Fitting a nanobody to an Ig-like domain of rat MDGA2

A surface made of β-strands offers a binder little to wrap around. This site, on an Ig-like domain of rat MAM domain-containing glycosylphosphatidylinositol anchor protein 2 (MDGA2), mixes greasy side chains with polar and acidic ones and with exposed backbone. A nanobody must cover the greasy patches while leaving the polar groups with partners.

The target sequence: PSIKLLVDDPIVVNPGEAITLVCVTTGGEPMPSLTWVRSFGTLPEKIVLNGGTLTIPAITSDDAGTYSCIANNNVGNPAKKSTNIIV

The starting nanobody: QVQLQESGGGLVQAGGSLRLSCTYSGQTSSIILIGWFRQAPGKERETVATILISDGITQYADAVKGRFTISRDNAKDTVYLEMNSLKPEDTAVYYCASTNKNERPGVFSNWGQGTQVTVSS

Modelled complex:
């Protein structure tokens, strides 16, 4: 499968700003499922996550780091693209 | 630039319904995603619902799933939040905000002024 991030890398934000990470499919059959993971640590509790969209309503320095969108349709290797949040 | 304006807030009894509107104008083709947020006094801002403008994919906070519906009307450049089965804990100022491809994509850089929703028991 193939994917595209609709956000910058890195994303530079001030504490308290709201952000969203948006990942969309650009190819692959069957249509892949999308999710977000964090490279080091767990996703913040206050996020809202559905498929390829992850929203943080008020970012803190604890939310900084590398986030990866993973697409998997059980055909070949999953696709992965990452972005870094810098607070 | 994108401008956002909320309307539709008010006082409602628990179990009641309201529909909020977020009308957007300006460089609206730059909008990636519109979200509704809320903040009660003394509490942190929280996400309520979002809608991806290109394909209409929505997401909801767990606290509102099944009760709130986000939708859009492309003809009116408006995003709605239909709030049903309202509870006193839904009382807050509700804000709409957008992310735009021309302004730090991924950051909610454009915000409305907010509309008060008060749910009484």
């Amino acid at each position: 499968p193939s994917i595209k991030l609709l956000v910058d890398d890195p994303i530079v934000v001030n504490p308290g700003e709201a952000i969203t990470l948006v990942c969309v499919t650009t190819g692959g059959e069957p249509m892949p499922s999308l999710t977000w993971v964090r490279s080091f640590g767990t996703l913040p509790e206050k996020i809202v996550l559905n498929g390829g969209t992850l929203t943080i309503p008020a970012i803190t320095s604890d939310d900084a780091g590398t986030y990866s969108c993973i697409a998997n349709n059980n055909v070949g290797n999953p696709a992965k693209k990452s972005t870094n949040i810098i607070v | 630039q994108v401008q956002l304006q909320e309307s539709g807030g008010g006082l409602v009894q628990a179990g009641g319904s309201l529909r909020l509107s977020c009308t957007y104008s300006g460089q609206t083709s730059s909008i990636i995603l519109i979200g509704w947020f809320r903040q009660a006094p003394g509490k942190e801002r929280e996400t309520v619902a979002t809608i991806l403008i290109s394909d209409g994919i929505t997401q909801y906070a767990d606290a509102v799933k099944g009760r709130f519906t986000i939708s859009r009307d492309n003809a009116k450049d408006t995003v709605y939040l239909e709030m049903n089965s309202l509870k006193p804990e839904d009382t807050a100022v509700y804000y709409c905000a957008s992310t735009n491809k021309n302004e730090r994509p991924g950051v909610f850089s454009n915000w409305g002024q907010g509309t008060q929703v008060t749910v009484s028991s």

Every structure here is computed, and every verdict on binding is a prediction from a model, with nothing measured. Numbering runs sequentially along each chain, without an antibody scheme. Mutated residues always belong to the binder, and the residues they contact belong to the target.

At the start, the binder's CDR3 loop pairs its backbone with the target's Ala18 and Thr20, while CDR2 and the framework cover the region around the target's Val48 and Thr55. This design is the first running best.

Problem: The first candidate carries I32L, T58A and P105R. Ile32 in CDR1 grazes Leu6, Thr58 in CDR2 hydrogen-bonds through its backbone to Asn50, and Pro105 in CDR3 rests on Asp8. How does it compare?

Solution: It is predicted to bind better and becomes the running best. Leu32 packs on Leu6, although Ala58 loses the hydrogen bond. Arg105 lies along Leu6, Val7 and Asp8, hydrogen-bonds to Val7's backbone, and forms a salt bridge and backbone pairing with Asp8. Unlike proline, arginine has a backbone NH to donate, which may help, but the mutations share the credit.

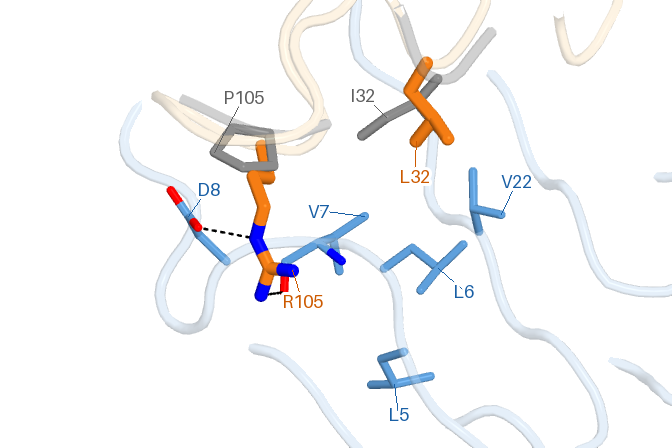
P105R and I32L near the target's Leu6, Val7 and Asp8, with old side chains gray, new ones orange and target residues blue. Each close-up shows one of several predicted models, with close polar atoms joined by dashes; the text goes by what most predictions agree on, which may be fewer bonds.

Problem: Ala58 only brushes Asn50, and Gly106 in CDR3 pairs its backbone with Thr20. What do A58I and G106R do?

Solution: The candidate ranks far lower, with no reliable bound structure. Arginine may be too bulky where the two backbones meet, though Ile58 could contribute.

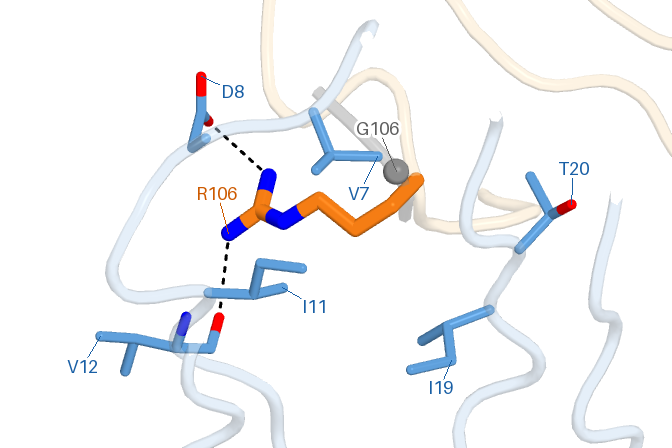
G106R near the target's Val7, Ile11 and Thr20.

Problem: Leu32 packs on Leu6, the binder's Thr50 in CDR2 grazes Thr53 and Thr55, and Arg105 holds Leu6 through Asp8. What follows from L32W, T50G and R105K?

Solution: A predicted loss. Trp32 reaches Val7 and Val22 as well as Leu6, but Gly50 makes no lasting contact. Lys105, though still positive, loses the salt bridge and backbone pairing with Asp8, which may outweigh the extra packing.

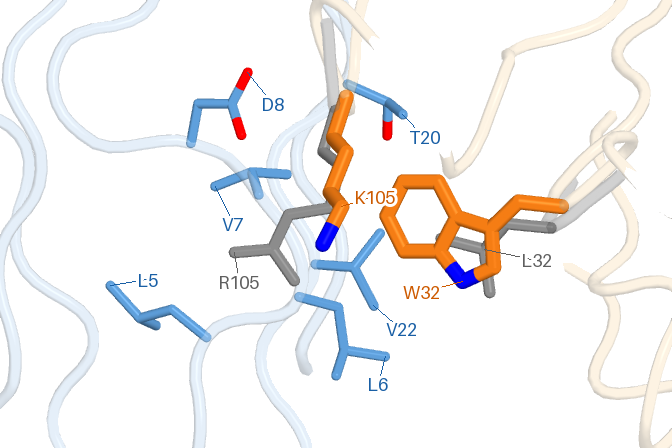
R105K and L32W beside the target's Leu6, Asp8 and Val22.

Problem: Gly106 pairs with Thr20, while Phe108 in CDR3 pairs with Ala18 and packs on Ala18, Ile19, Thr20 and Thr55. How do G106M and F108L fare?

Solution: They are predicted to bind far worse, and the model cannot place the binder with confidence. Crowding at position 106 is again plausible, although Leu108 is not tested separately.

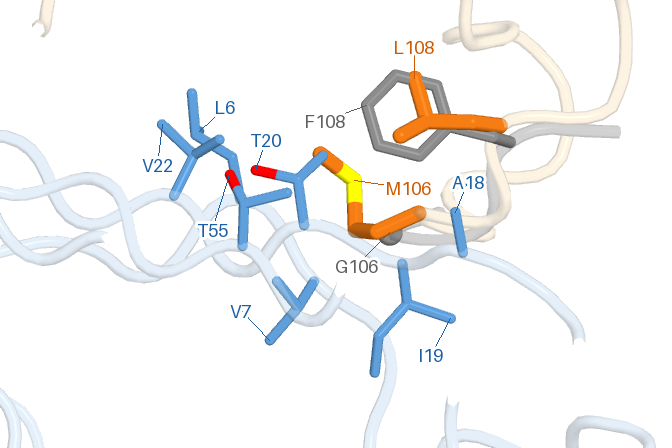
G106M and F108L near the target's Ala18, Ile19 and Thr20.

Problem: Arg104 in CDR3 forms a salt bridge with Glu17 and a hydrogen bond to Val12's backbone, and Arg105 binds Asp8. What happens with R104H and R105Y?

Solution: The ranking drops sharply, and no convincing complex emerges. Removing both positive charges beside the target's acidic residues is a likely cause.

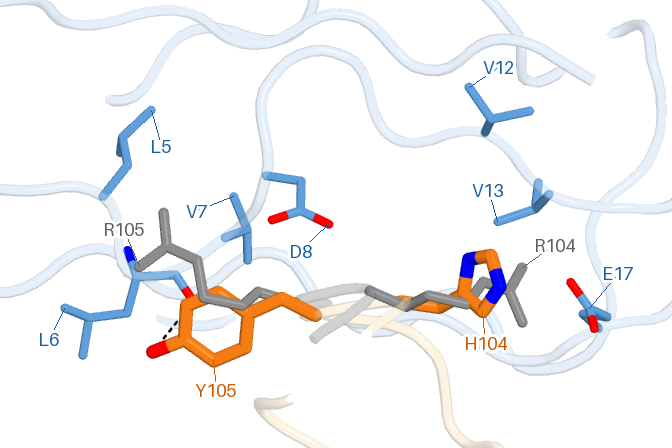
R105Y and R104H near the target's Asp8, Val12 and Glu17.

Problem: Leu32 touches Leu6, Arg104 holds Val12 and Glu17, and Gly106 pairs with Thr20. Where do L32F, R104D and G106A rank?

Solution: Lower than the running best. Phe32 still touches Leu6, and Ala106 keeps the pairing while packing on Val7 and Ile11. Asp104, however, loses arginine's bonds and sits near the like-charged Asp8. Arg105 also lets go of Val7 and its backbone pairing with Asp8, so repulsion or the added methyl may disturb the loop.

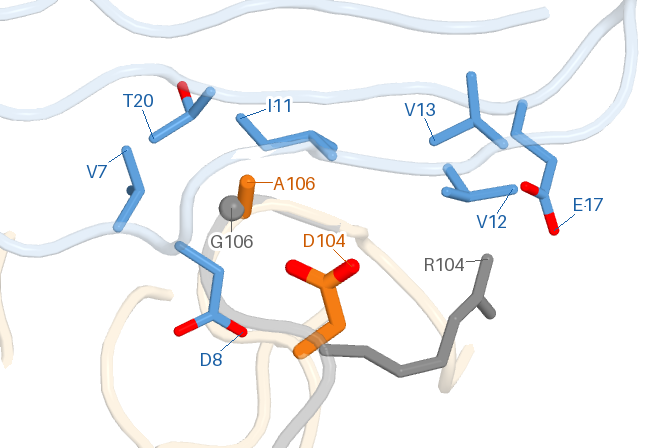
G106A and R104D among the target's Asp8, Ile11, Glu17 and Thr20.

Problem: The binder's Thr50 grazes Thr53 and Thr55, and Val107 in CDR3 packs on Val13. What is the effect of T50N and V107Y?

Solution: A large predicted loss, without a trustworthy binding mode. Tyrosine may overfill the space beside Val13, but the asparagine cannot be cleared.

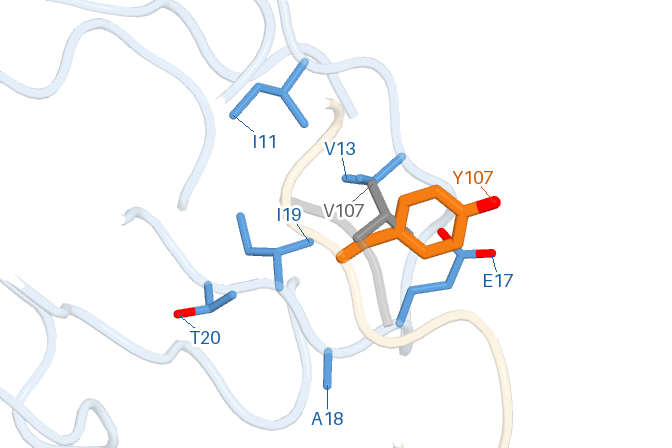
V107Y near the target's Ile11, Val13 and Ile19.

Problem: The binder's Thr50 lies near Thr55, Gln59 in CDR2 hydrogen-bonds to Asn50 and packs on it and Thr53, and Phe108 covers Ala18 through Thr20 and Thr55. What about T50W, Q59L and F108Y?

Solution: This candidate is predicted to bind worse despite new contacts. Trp50 packs on Val48 and Thr55 and hydrogen-bonds to the latter, while Tyr108 hydrogen-bonds to Thr20 but leaves Thr55. Leu59 keeps its packing without the hydrogen bonds, and Leu32 loses Leu6. The losses apparently outweigh the additions.

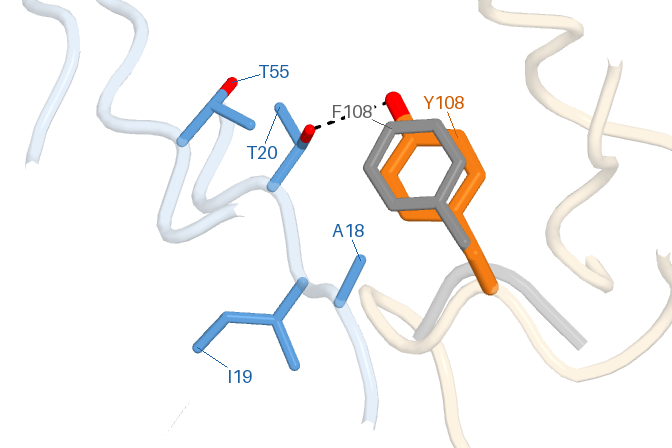
F108Y beside the target's Ala18, Ile19, Thr20 and Thr55.

Problem: Arg105 spans Leu6 through Asp8, and Phe108 reaches from Ala18 to Thr55. How do R105T and F108W compare?

Solution: They rank lower. Thr105 hydrogen-bonds to Asp8 but lacks the salt bridge and backbone-to-backbone pairing. Trp108, like tyrosine, gains a hydrogen bond to Thr20 and loses Thr55, and Leu32 again leaves Leu6. A larger ring may shift the binder's seating.

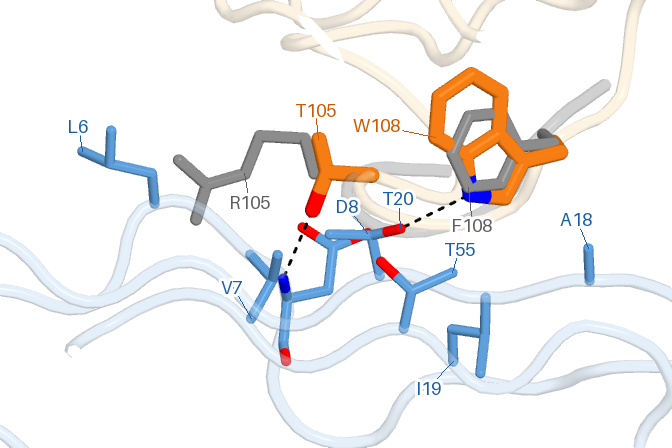
R105T and F108W near the target's Asp8, Thr20 and Thr55.

Problem: Leu32 packs on Leu6, and Arg104 binds Val12 and Glu17. What comes of L32I and R104Y?

Solution: Predicted binding is much worse, and the binder's placement is uncertain. The starting design docks with Ile32, so suspicion falls on losing Arg104.

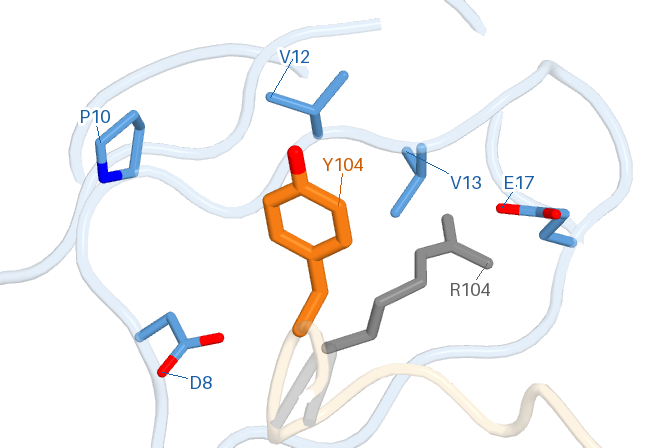
R104Y near the target's Asp8, Val12 and Glu17.

Problem: Thr99 in CDR3 just reaches Thr20, and Arg105 packs and bonds along Leu6 through Asp8. What do T99V and R105L change?

Solution: The ranking is about level, and the running best stays. Val99 still only grazes Thr20. Leu105 has no salt bridge, yet packs on Val7 and keeps the backbone pairing with Asp8 that lysine and threonine lose. That pairing may matter more than the charge.

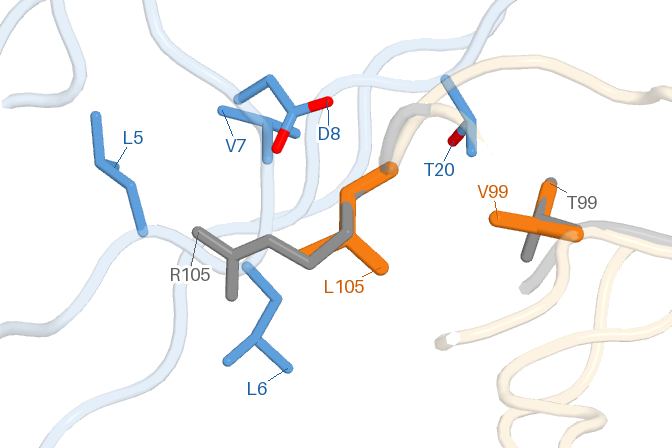
R105L and T99V near the target's Val7, Asp8 and Thr20.

Problem: The binder's Thr50 brushes Thr53 and Thr55, while Phe108 covers Ala18 through Thr20 and Thr55. How do T50S and F108L fare?

Solution: Predicted binding is essentially unchanged, so neither is kept. Ser50 behaves like threonine. Leu108 retains the Ala18 pairing and packs on Ala18 and Ile19, while Leu32 picks up Val22. The ring seems dispensable, which points to Met106 in the earlier loss with F108L.

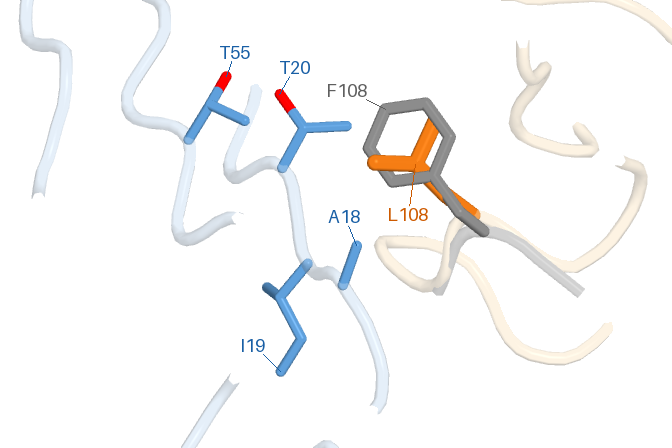
F108L beside the target's Ala18, Ile19, Thr20 and Thr55.

Problem: Thr99 grazes Thr20, and Val107 packs on Val13. What results from T99V with V107I?

Solution: A predicted gain, and a new running best. Val99 now packs on Thr20, and Ile107 reaches Ile11 as well as Val13, although Arg104 loses its bond to Val12. Slightly fuller hydrophobic packing probably helps, but neither mutation is tested alone.

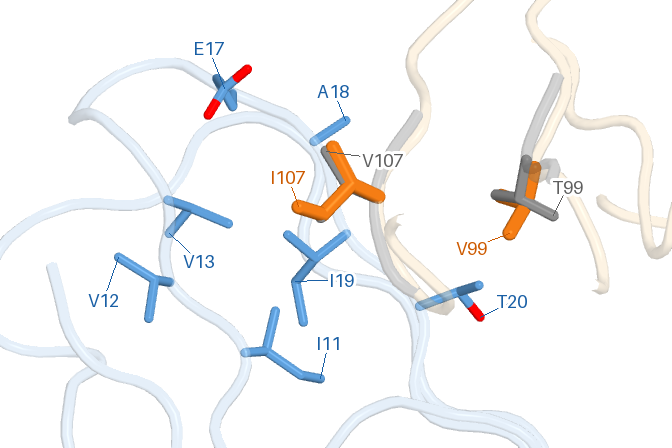
V107I and T99V near the target's Ile11, Val13 and Thr20.

Problem: Leu52 in CDR2 skims Val22, and Lys101 in CDR3 has no stable target contact. What do L52F and K101R do?

Solution: The candidate ranks far lower and finds no dependable position on the target. The contacts do not explain why.

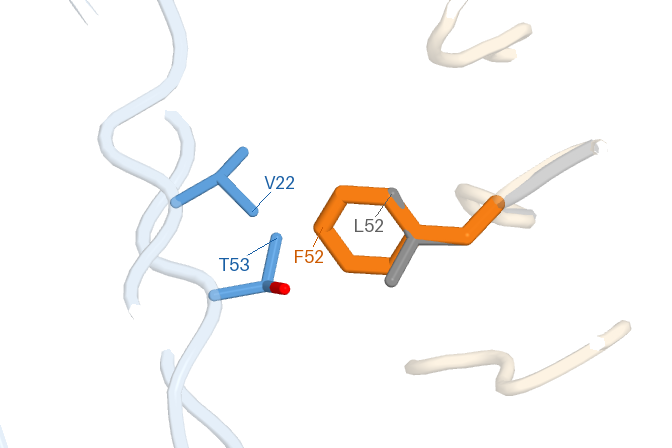
L52F, laid onto the earlier design's pose, near the target's Val22 and Thr53.

Problem: Leu32 touches Leu6, Gly106 pairs with Thr20, and Phe108 pairs with Ala18 and packs around it. What follows from L32P, G106L and F108I?

Solution: Another large predicted loss, with no credible complex. Bulk at 106 is again suspect, though proline could also distort CDR1.

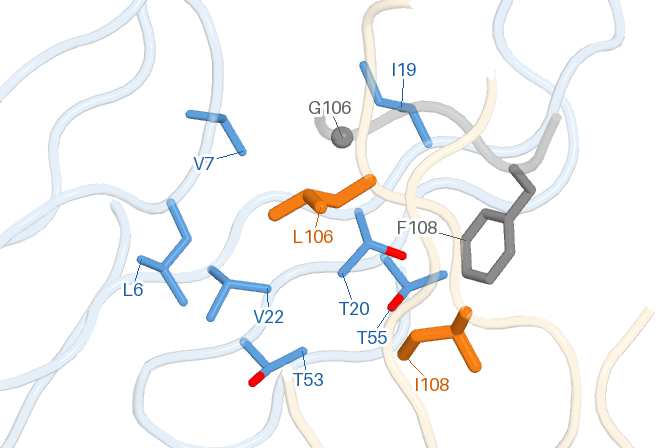
G106L and F108I near the target's Val7, Ile19 and Thr20.

Problem: Leu52 skims Val22, and Glu103 in CDR3 makes no lasting target contact. How does L52F fare with E103R?

Solution: The pair is predicted to bind better and becomes the running best. Phe52 packs on Val22, and the binder's Tyr60 gains a backbone hydrogen bond to Asn50. Arg103 makes no steady contact, though its charge may suit this acidic site. Since Phe52 fits here, the earlier loss probably involves K101R, or Arg103 compensates in a way the contacts do not show.

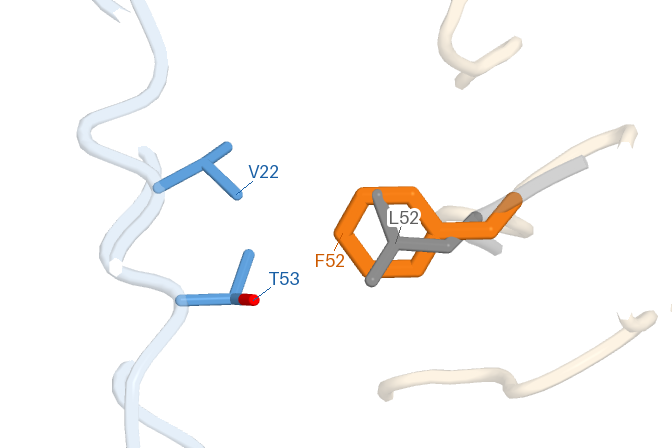
L52F beside the target's Val22 and Thr53.

Problem: Gly106 and Phe108 pair with Thr20 and Ala18, respectively. What happens with G106W and F108T?

Solution: The ranking falls steeply, and the model settles on no clear arrangement. Tryptophan probably crowds the backbone pairing, while threonine offers less hydrophobic cover.

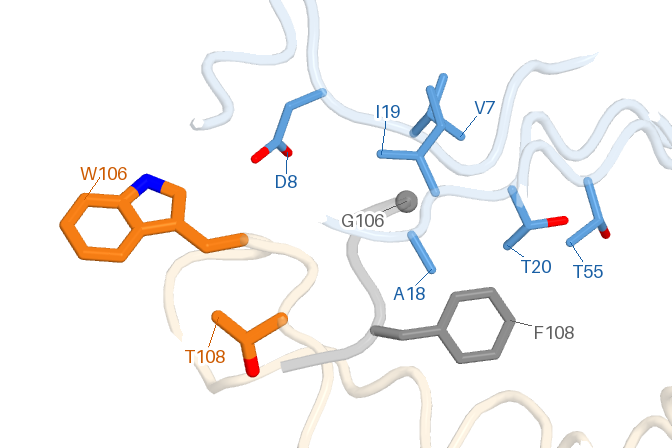
G106W and F108T, laid onto the earlier design's pose, near the target's Ala18 and Thr20.

Problem: The binder's Thr50 grazes Thr55, Ile107 packs on Ile11 and Val13, and Phe108 covers Ala18 through Thr20 and Thr55. Where do T50N, I107S and F108W rank?

Solution: Far lower, again without a reliable structure. Serine probably leaves the greasy patch uncovered, but T50N appears only in large predicted losses and may share the blame.

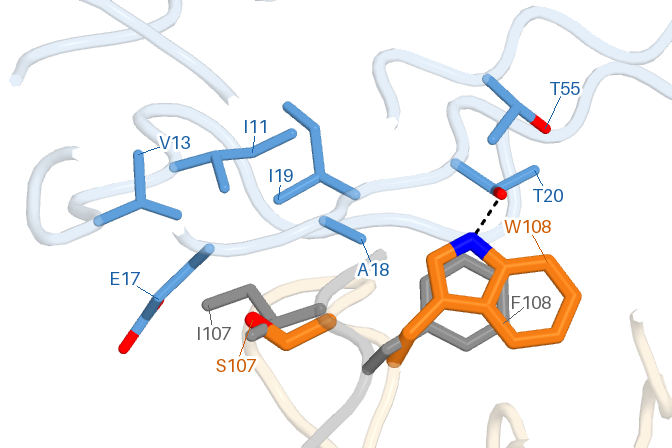
F108W and I107S near the target's Ile11, Val13 and Ala18.

The overall best carries I32L, L52F, T58A, T99V, E103R, P105R and V107I. It is predicted to bind far better than the start, with a confidently modelled interface.

Its sequence: QVQLQESGGGLVQAGGSLRLSCTYSGQTSSILLIGWFRQAPGKERETVATIFISDGIAQYADAVKGRFTISRDNAKDTVYLEMNSLKPEDTAVYYCASVNKNRRRGIFSNWGQGTQVTVSS

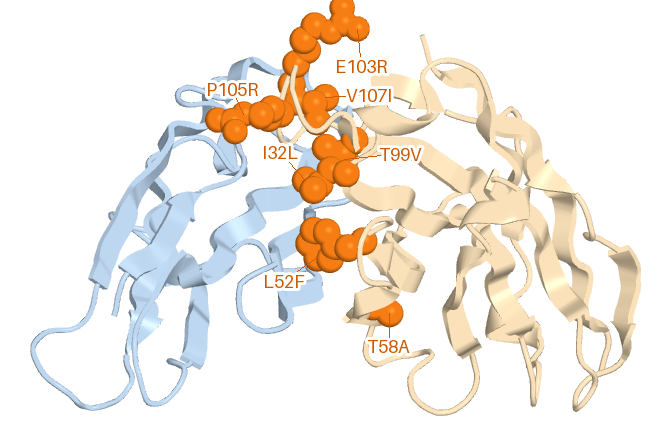
The final complex, with the target pale blue, the binder pale orange and side chains that differ from the start as orange spheres.

The predictions favor a CDR3 whose backbone pairs with the target's Asp8, Thr20 and Ala18 through binder positions 105, 106 and 108. They favor arginine at 104 facing Glu17, glycine at 106, and arginine at 105, where leucine also appears tolerable. Hydrophobic side chains complete the fit: isoleucine at 107 against Ile11 and Val13, valine at 99 against Thr20, phenylalanine or leucine at 108 over Ala18 and Ile19, and phenylalanine at 52 against Val22. The binder's Gln59 and its framework residues Phe37, Arg45, Thr47 and Trp111 support the rest of the interface.

Because mutations arrive in groups, these preferences are inferences. The predictions disfavor replacing Arg104, adding bulk at 106, putting tyrosine or serine at 107, enlarging the ring at 108, and straying from a small hydroxyl-bearing residue at binder position 50.